The target is a DUF2262 domain-containing protein from Rubritalea.

Target sequence: MEILLCGSSIRRMQDEYRDEKLGPLKLNPNTGHIEGKRKWMLKLYKLCIIPDSEGGYDSEQVHAKARFAELNLRKFYQHIVDSHYATFLRQYATQGPLTQKEFTRRLALHAIHIHPNGNTDLTFKDGGLFRGRYLRFTYKESGDLTTAKFVSRC

Starting minibinder: MSLEELVFENADLMSLLGELVYKYLKENGYLEKFDKMSYDEKVKFLYEVYDKIAKEHGIKPFPEKVAEFFINIMREVVEDEIEEEKESQ

All structures and outcomes here come from computation, not from measurements of binding.

## Trial 1: Glu79 and Asp80

With arginine in place of Glu79 and tyrosine in place of Asp80, the binder scores far below the starting design, which remains the working design. The original acids form salt bridges with target Lys101 and Arg105, respectively. The variant cannot be placed reliably, perhaps because it offers positive charge to an already positive surface.

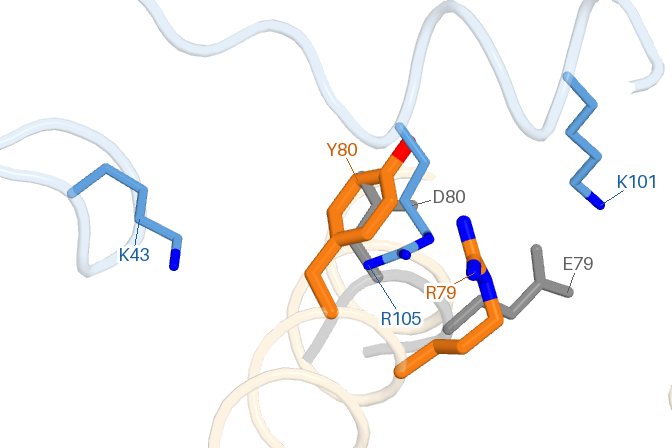
Arginine in place of Glu79 and tyrosine in place of Asp80, with old side chains gray, new ones orange, and target Lys43, Lys101 and Arg105 blue. Dashes in these pictures mark polar contacts in a single prediction; the text follows the consensus of the predictions, so the two can differ.

## Trial 2: Phe8 and Glu76

Tyrosine in place of Phe8 and serine in place of Glu76 weaken predicted binding. Phe8 lies against target Ala64, Arg67 and Leu71, whereas the tyrosine meets only Arg67. The uncharged serine gives up a salt bridge to target Arg74, and binder Ser15 loses its hydrogen bond to the backbone of target Met41.

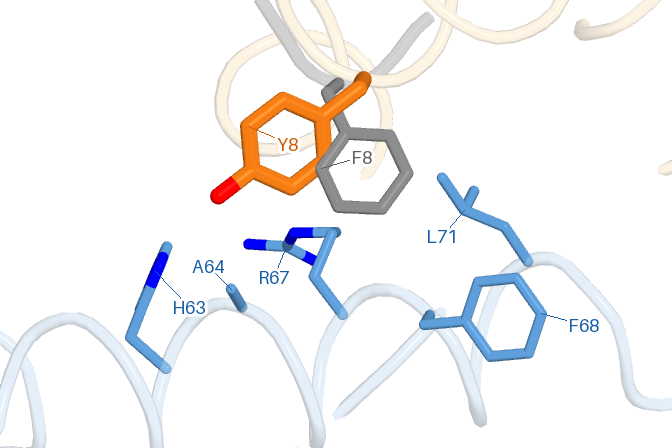
Tyrosine in place of Phe8, beside target Ala64, Arg67 and Leu71.

## Trial 3: Phe8 and Glu76

Tyrosine in place of Phe8 and aspartate in place of Glu76 strengthen predicted binding, and both enter the working design. Tyr8 touches target Arg67 and Leu71, while Asp76 pairs with target Lys101 as well as Arg74. Only position 76 differs from the previous variant, so aspartate is preferred to serine here, probably for its charge. The tyrosine's own effect is unresolved.

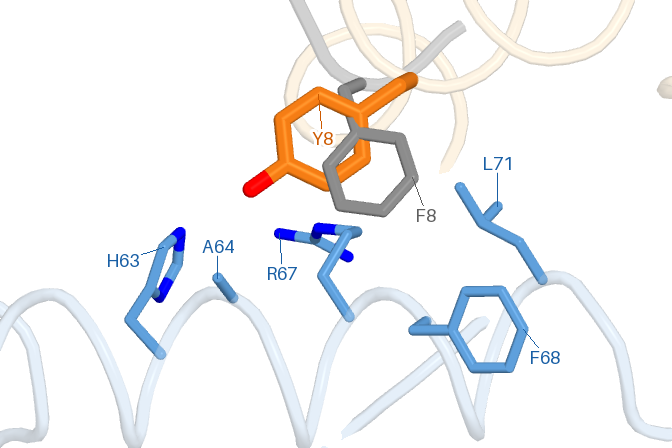
Tyrosine in place of Phe8, with target Ala64, Arg67 and Leu71.

## Trial 4: Phe62

Leucine in place of Phe62 is computed to be unfavorable and is dropped. Neither side chain makes lasting contact with the target from this binder loop, so the contacts leave the result unexplained.

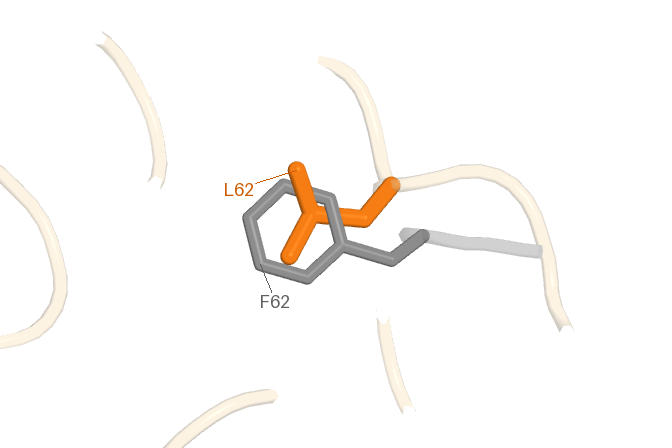
Leucine in place of Phe62, with no target residue near enough to draw.

## Trial 5: Met14 and Glu79

A variant with lysine in place of Met14 and glycine in place of Glu79 is much less likely to bind, by the model, and is set aside. Met14 grazes target Trp40 and Met41, and Glu79 pairs with target Lys101. The new complex is too uncertain to read. Charge beside nonpolar residues, the missing acid or glycine's tendency to loosen helices could each contribute.

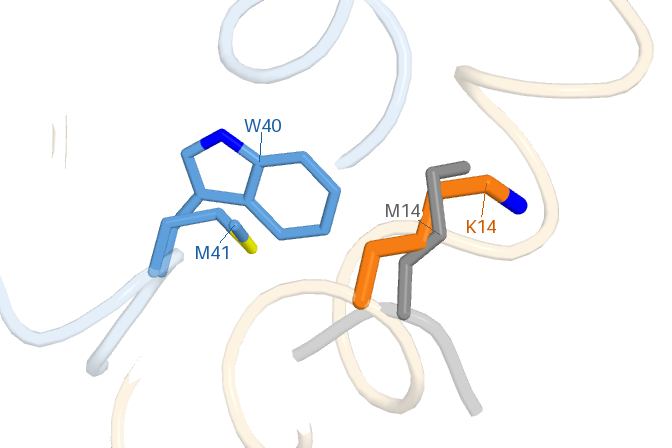
Lysine in place of Met14, overlaid on the working design's pose near target Trp40 and Met41.

## Trial 6: Asp12

With lysine in place of Asp12, predicted binding is far weaker, so the aspartate stays. Its salt bridge to target Arg67 gives way to a glancing contact, and binder Phe69 comes off target Leu71. This lone replacement suggests that Arg67 needs a negative partner here.

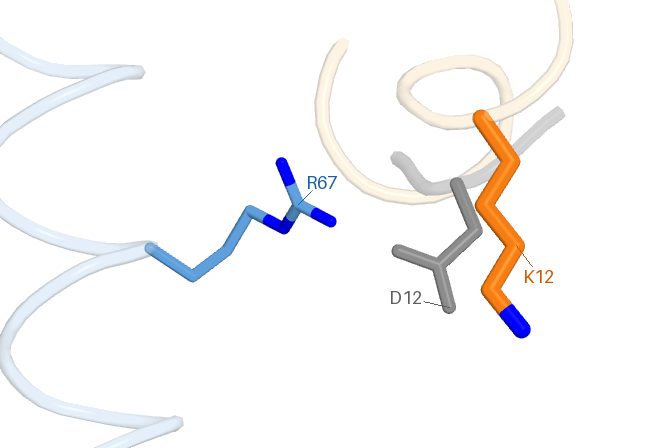
Lysine in place of Asp12, next to target Arg67.

## Trial 7: Glu81

Threonine in place of Glu81 scores far below the working design and is not kept. The glutamate forms a salt bridge with target Lys43, which the short, neutral threonine hardly reaches. Losing that attraction is a likely cause, and threonine is also less suited to a helix.

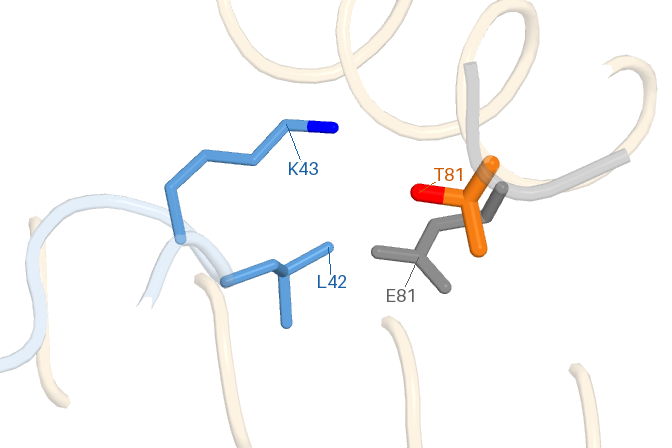
Threonine in place of Glu81, near target Leu42 and Lys43.

## Trial 8: Ala11, Asp76 and Asp80

Glutamate in place of each of Ala11, Asp76 and Asp80 is computed to be highly unfavorable, and none is retained. Ala11 nestles against target Trp40, Arg67 and Leu71. Asp76 pairs with target Arg74 and Lys101, and Asp80 with target Lys43 and Arg105. No dependable arrangement emerges for the variant. Since positions 76 and 80 keep their charge, crowding at 11 is plausible, though the longer acids may also fit poorly.

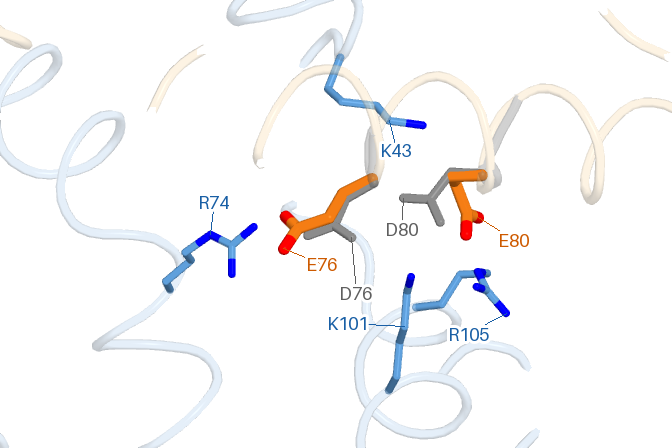
Glutamate in place of Asp76 and Asp80, overlaid on the working design's pose by target Lys43, Arg74, Lys101 and Arg105.

## Trial 9: Asp76, Glu81 and Glu83

With alanine in place of Asp76 and leucine in place of both Glu81 and Glu83, the variant is expected to be a weaker binder, and the working design stands. Position 76 loses its salt bridges, Leu81 trades the bridge to target Lys43 for packing against Leu42, and position 83 now only brushes target Arg105. Binder Ser15, Phe69 and Glu79 also lose their links to target Met41, Leu71 and Lys101, respectively. The new nonpolar contact apparently cannot cover these losses.

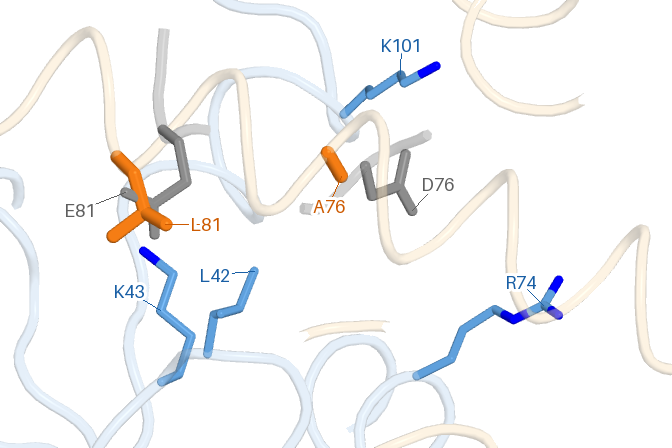
Leucine in place of Glu81 and alanine in place of Asp76, with target Leu42, Lys43, Arg74 and Lys101.

## Trial 10: Phe70

Lysine in place of Phe70 makes binding far less likely, by the model, and is discarded. The ring rests on target Met41, whereas lysine finds no stable partner and the binder sits differently. This nonpolar contact may help hold the binder in position.

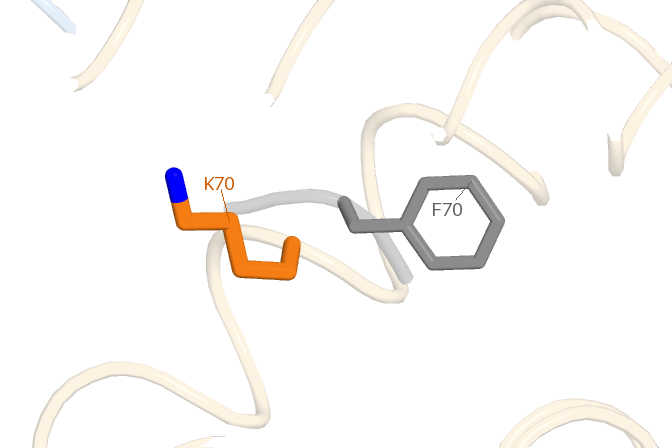
Lysine in place of Phe70, with the old binder overlaid on the new pose and no target residue close enough to draw.

## Trial 11: Glu19 and Asn72

Arginine in place of Glu19 and leucine in place of Asn72 greatly weaken predicted binding, and neither is kept. Arg19 lies against target Lys39, Met41 and Leu42, but turns the salt bridge with Lys39 into a meeting of like charges. Leu72 gains a contact with target Arg74 that the asparagine lacks. Among other shifts, target Arg105 switches its salt bridge from binder Asp80 to Glu87. Repulsion at Lys39 is a reasonable but unisolated explanation.

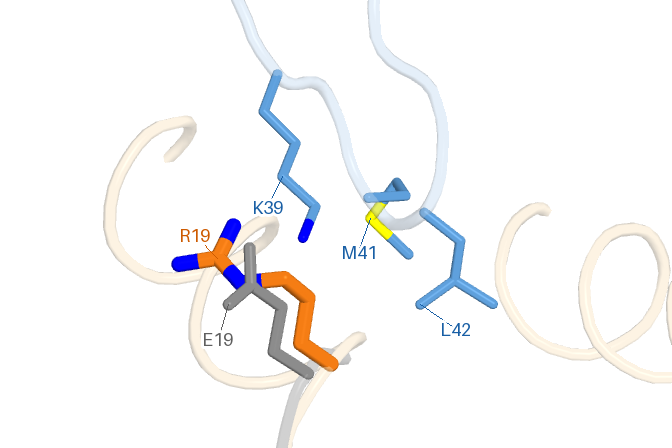
Arginine in place of Glu19, beside target Lys39, Met41 and Leu42.

## Trial 12: Ser15

Asparagine in place of Ser15 is computed to be favorable and joins the working design. Like serine, it touches target Trp40 and hydrogen bonds to the backbone of Met41, but its longer amide side chain also bonds to the backbone of target Lys39. Binder Met14 settles against Trp40 too. The gain belongs to this replacement, probably through a fuller hold on the target's backbone.

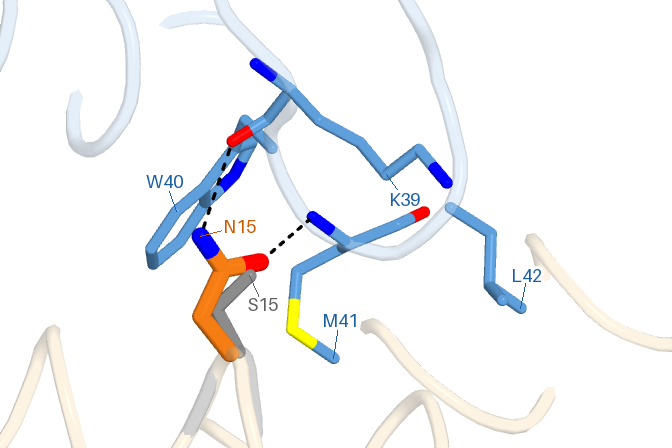
Asparagine in place of Ser15, with target Lys39, Trp40 and Met41.

## Trial 13: Val7, Tyr8 and Asp80

Together, leucine in place of Val7, phenylalanine in place of Tyr8 and asparagine in place of Asp80 score above the working design, and all are carried forward. Leu7 keeps the contact with target Leu71, and Phe8 regains target Ala64. Asn80 still lies against target Arg105 but gives up the salt bridges to it and Lys43, while binder Met14 loses its packing with target Trp40. A better nonpolar fit around Leu71 may outweigh these losses, although no single replacement can be credited.

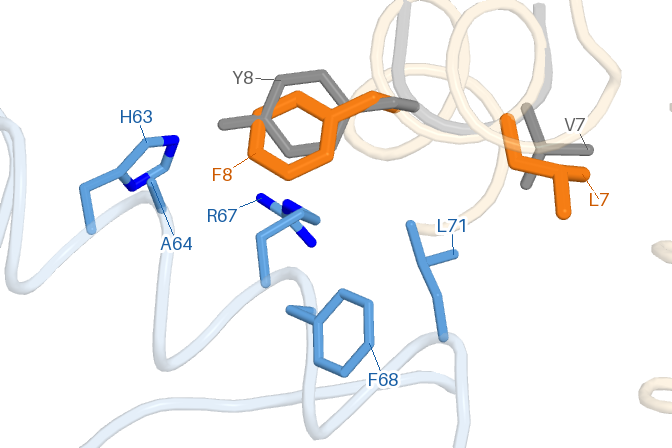
Phenylalanine in place of Tyr8 and leucine in place of Val7, near target Ala64, Arg67 and Leu71.

## Trial 14: Phe8, Ala11 and Asp76

Tryptophan in place of Phe8, aspartate in place of Ala11 and glutamate in place of Asp76 are expected to make a much weaker binder, and are dropped. Trp8 trades target Leu71 for Phe68 and adds a backbone hydrogen bond with target Arg67. Asp11 forms a salt bridge to Arg67, but binder Asp12 loses its own, and the new acid sits near target Glu70. Position 76 switches from target Lys101 to Arg74. As in trial 8, an acid at 11 is suspect, but both variants also carry Glu76.

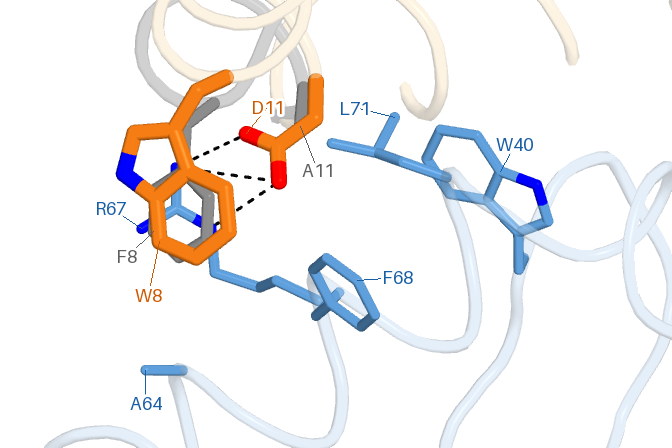
Tryptophan in place of Phe8 and aspartate in place of Ala11, with target Trp40, Arg67, Phe68 and Leu71.

## Trial 15: Phe70

With valine in place of Phe70, predicted binding is weaker, so phenylalanine stays. Valine is nonpolar but does not hold the contact with target Met41. The setback is smaller than with lysine, suggesting that both reach and nonpolar character matter.

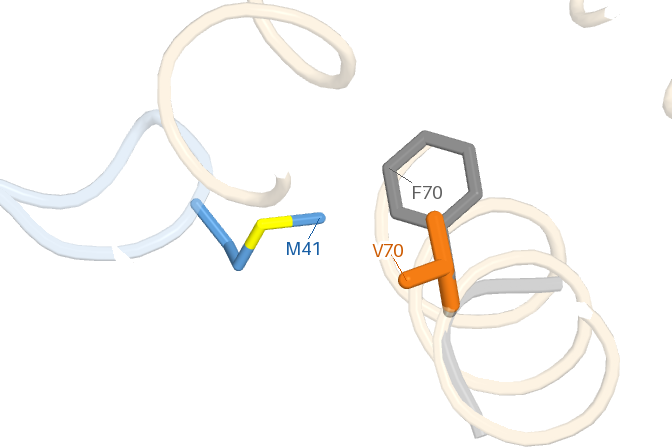
Valine in place of Phe70, near target Met41.

## The resulting design

The best design comes from trial 13 and scores far above the start, with a confidently predicted interface. It gains Leu7, Asn15, Asp76 and Asn80, while position 8 is back to phenylalanine.

Final sequence: MSLEELLFENADLMNLLGELVYKYLKENGYLEKFDKMSYDEKVKFLYEVYDKIAKEHGIKPFPEKVAEFFINIMRDVVENEIEEEKESQ

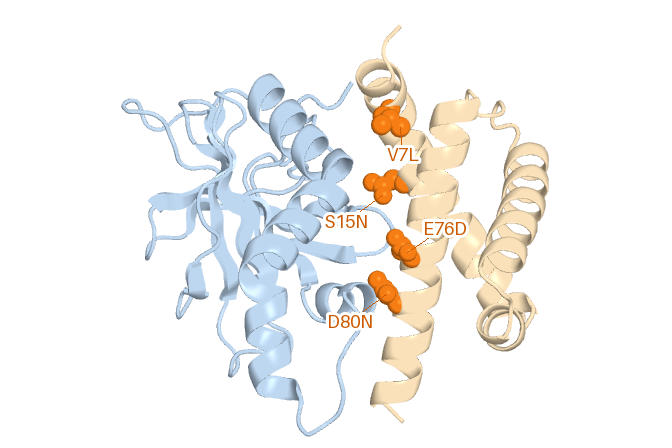
The final complex, with the target pale blue, the binder pale orange and side chains that differ from the start as orange spheres.

The predictions favor nonpolar packing flanked by acids. On the binder's first helix, that means Leu7 and Phe8 against target Leu71, a small Ala11 beside target Trp40, and Asn15 bonding to the backbone of target Lys39 and Met41. Acids at binder positions 12 and 19 suit target Arg67 and Lys39.

On the fourth helix, the predictions favor a large nonpolar Phe70 on target Met41, with Asp76 and Glu79 facing target Lys101 and Glu81 facing target Lys43. Position 80 can be neutral, at least alongside Leu7 and Phe8. Single replacements argue against lysine at 12 or 70, valine at 70, threonine at 81 and leucine at 62. Combined ones suggest, less firmly, avoiding acids at 11 and positive charges at 14, 19 and 79.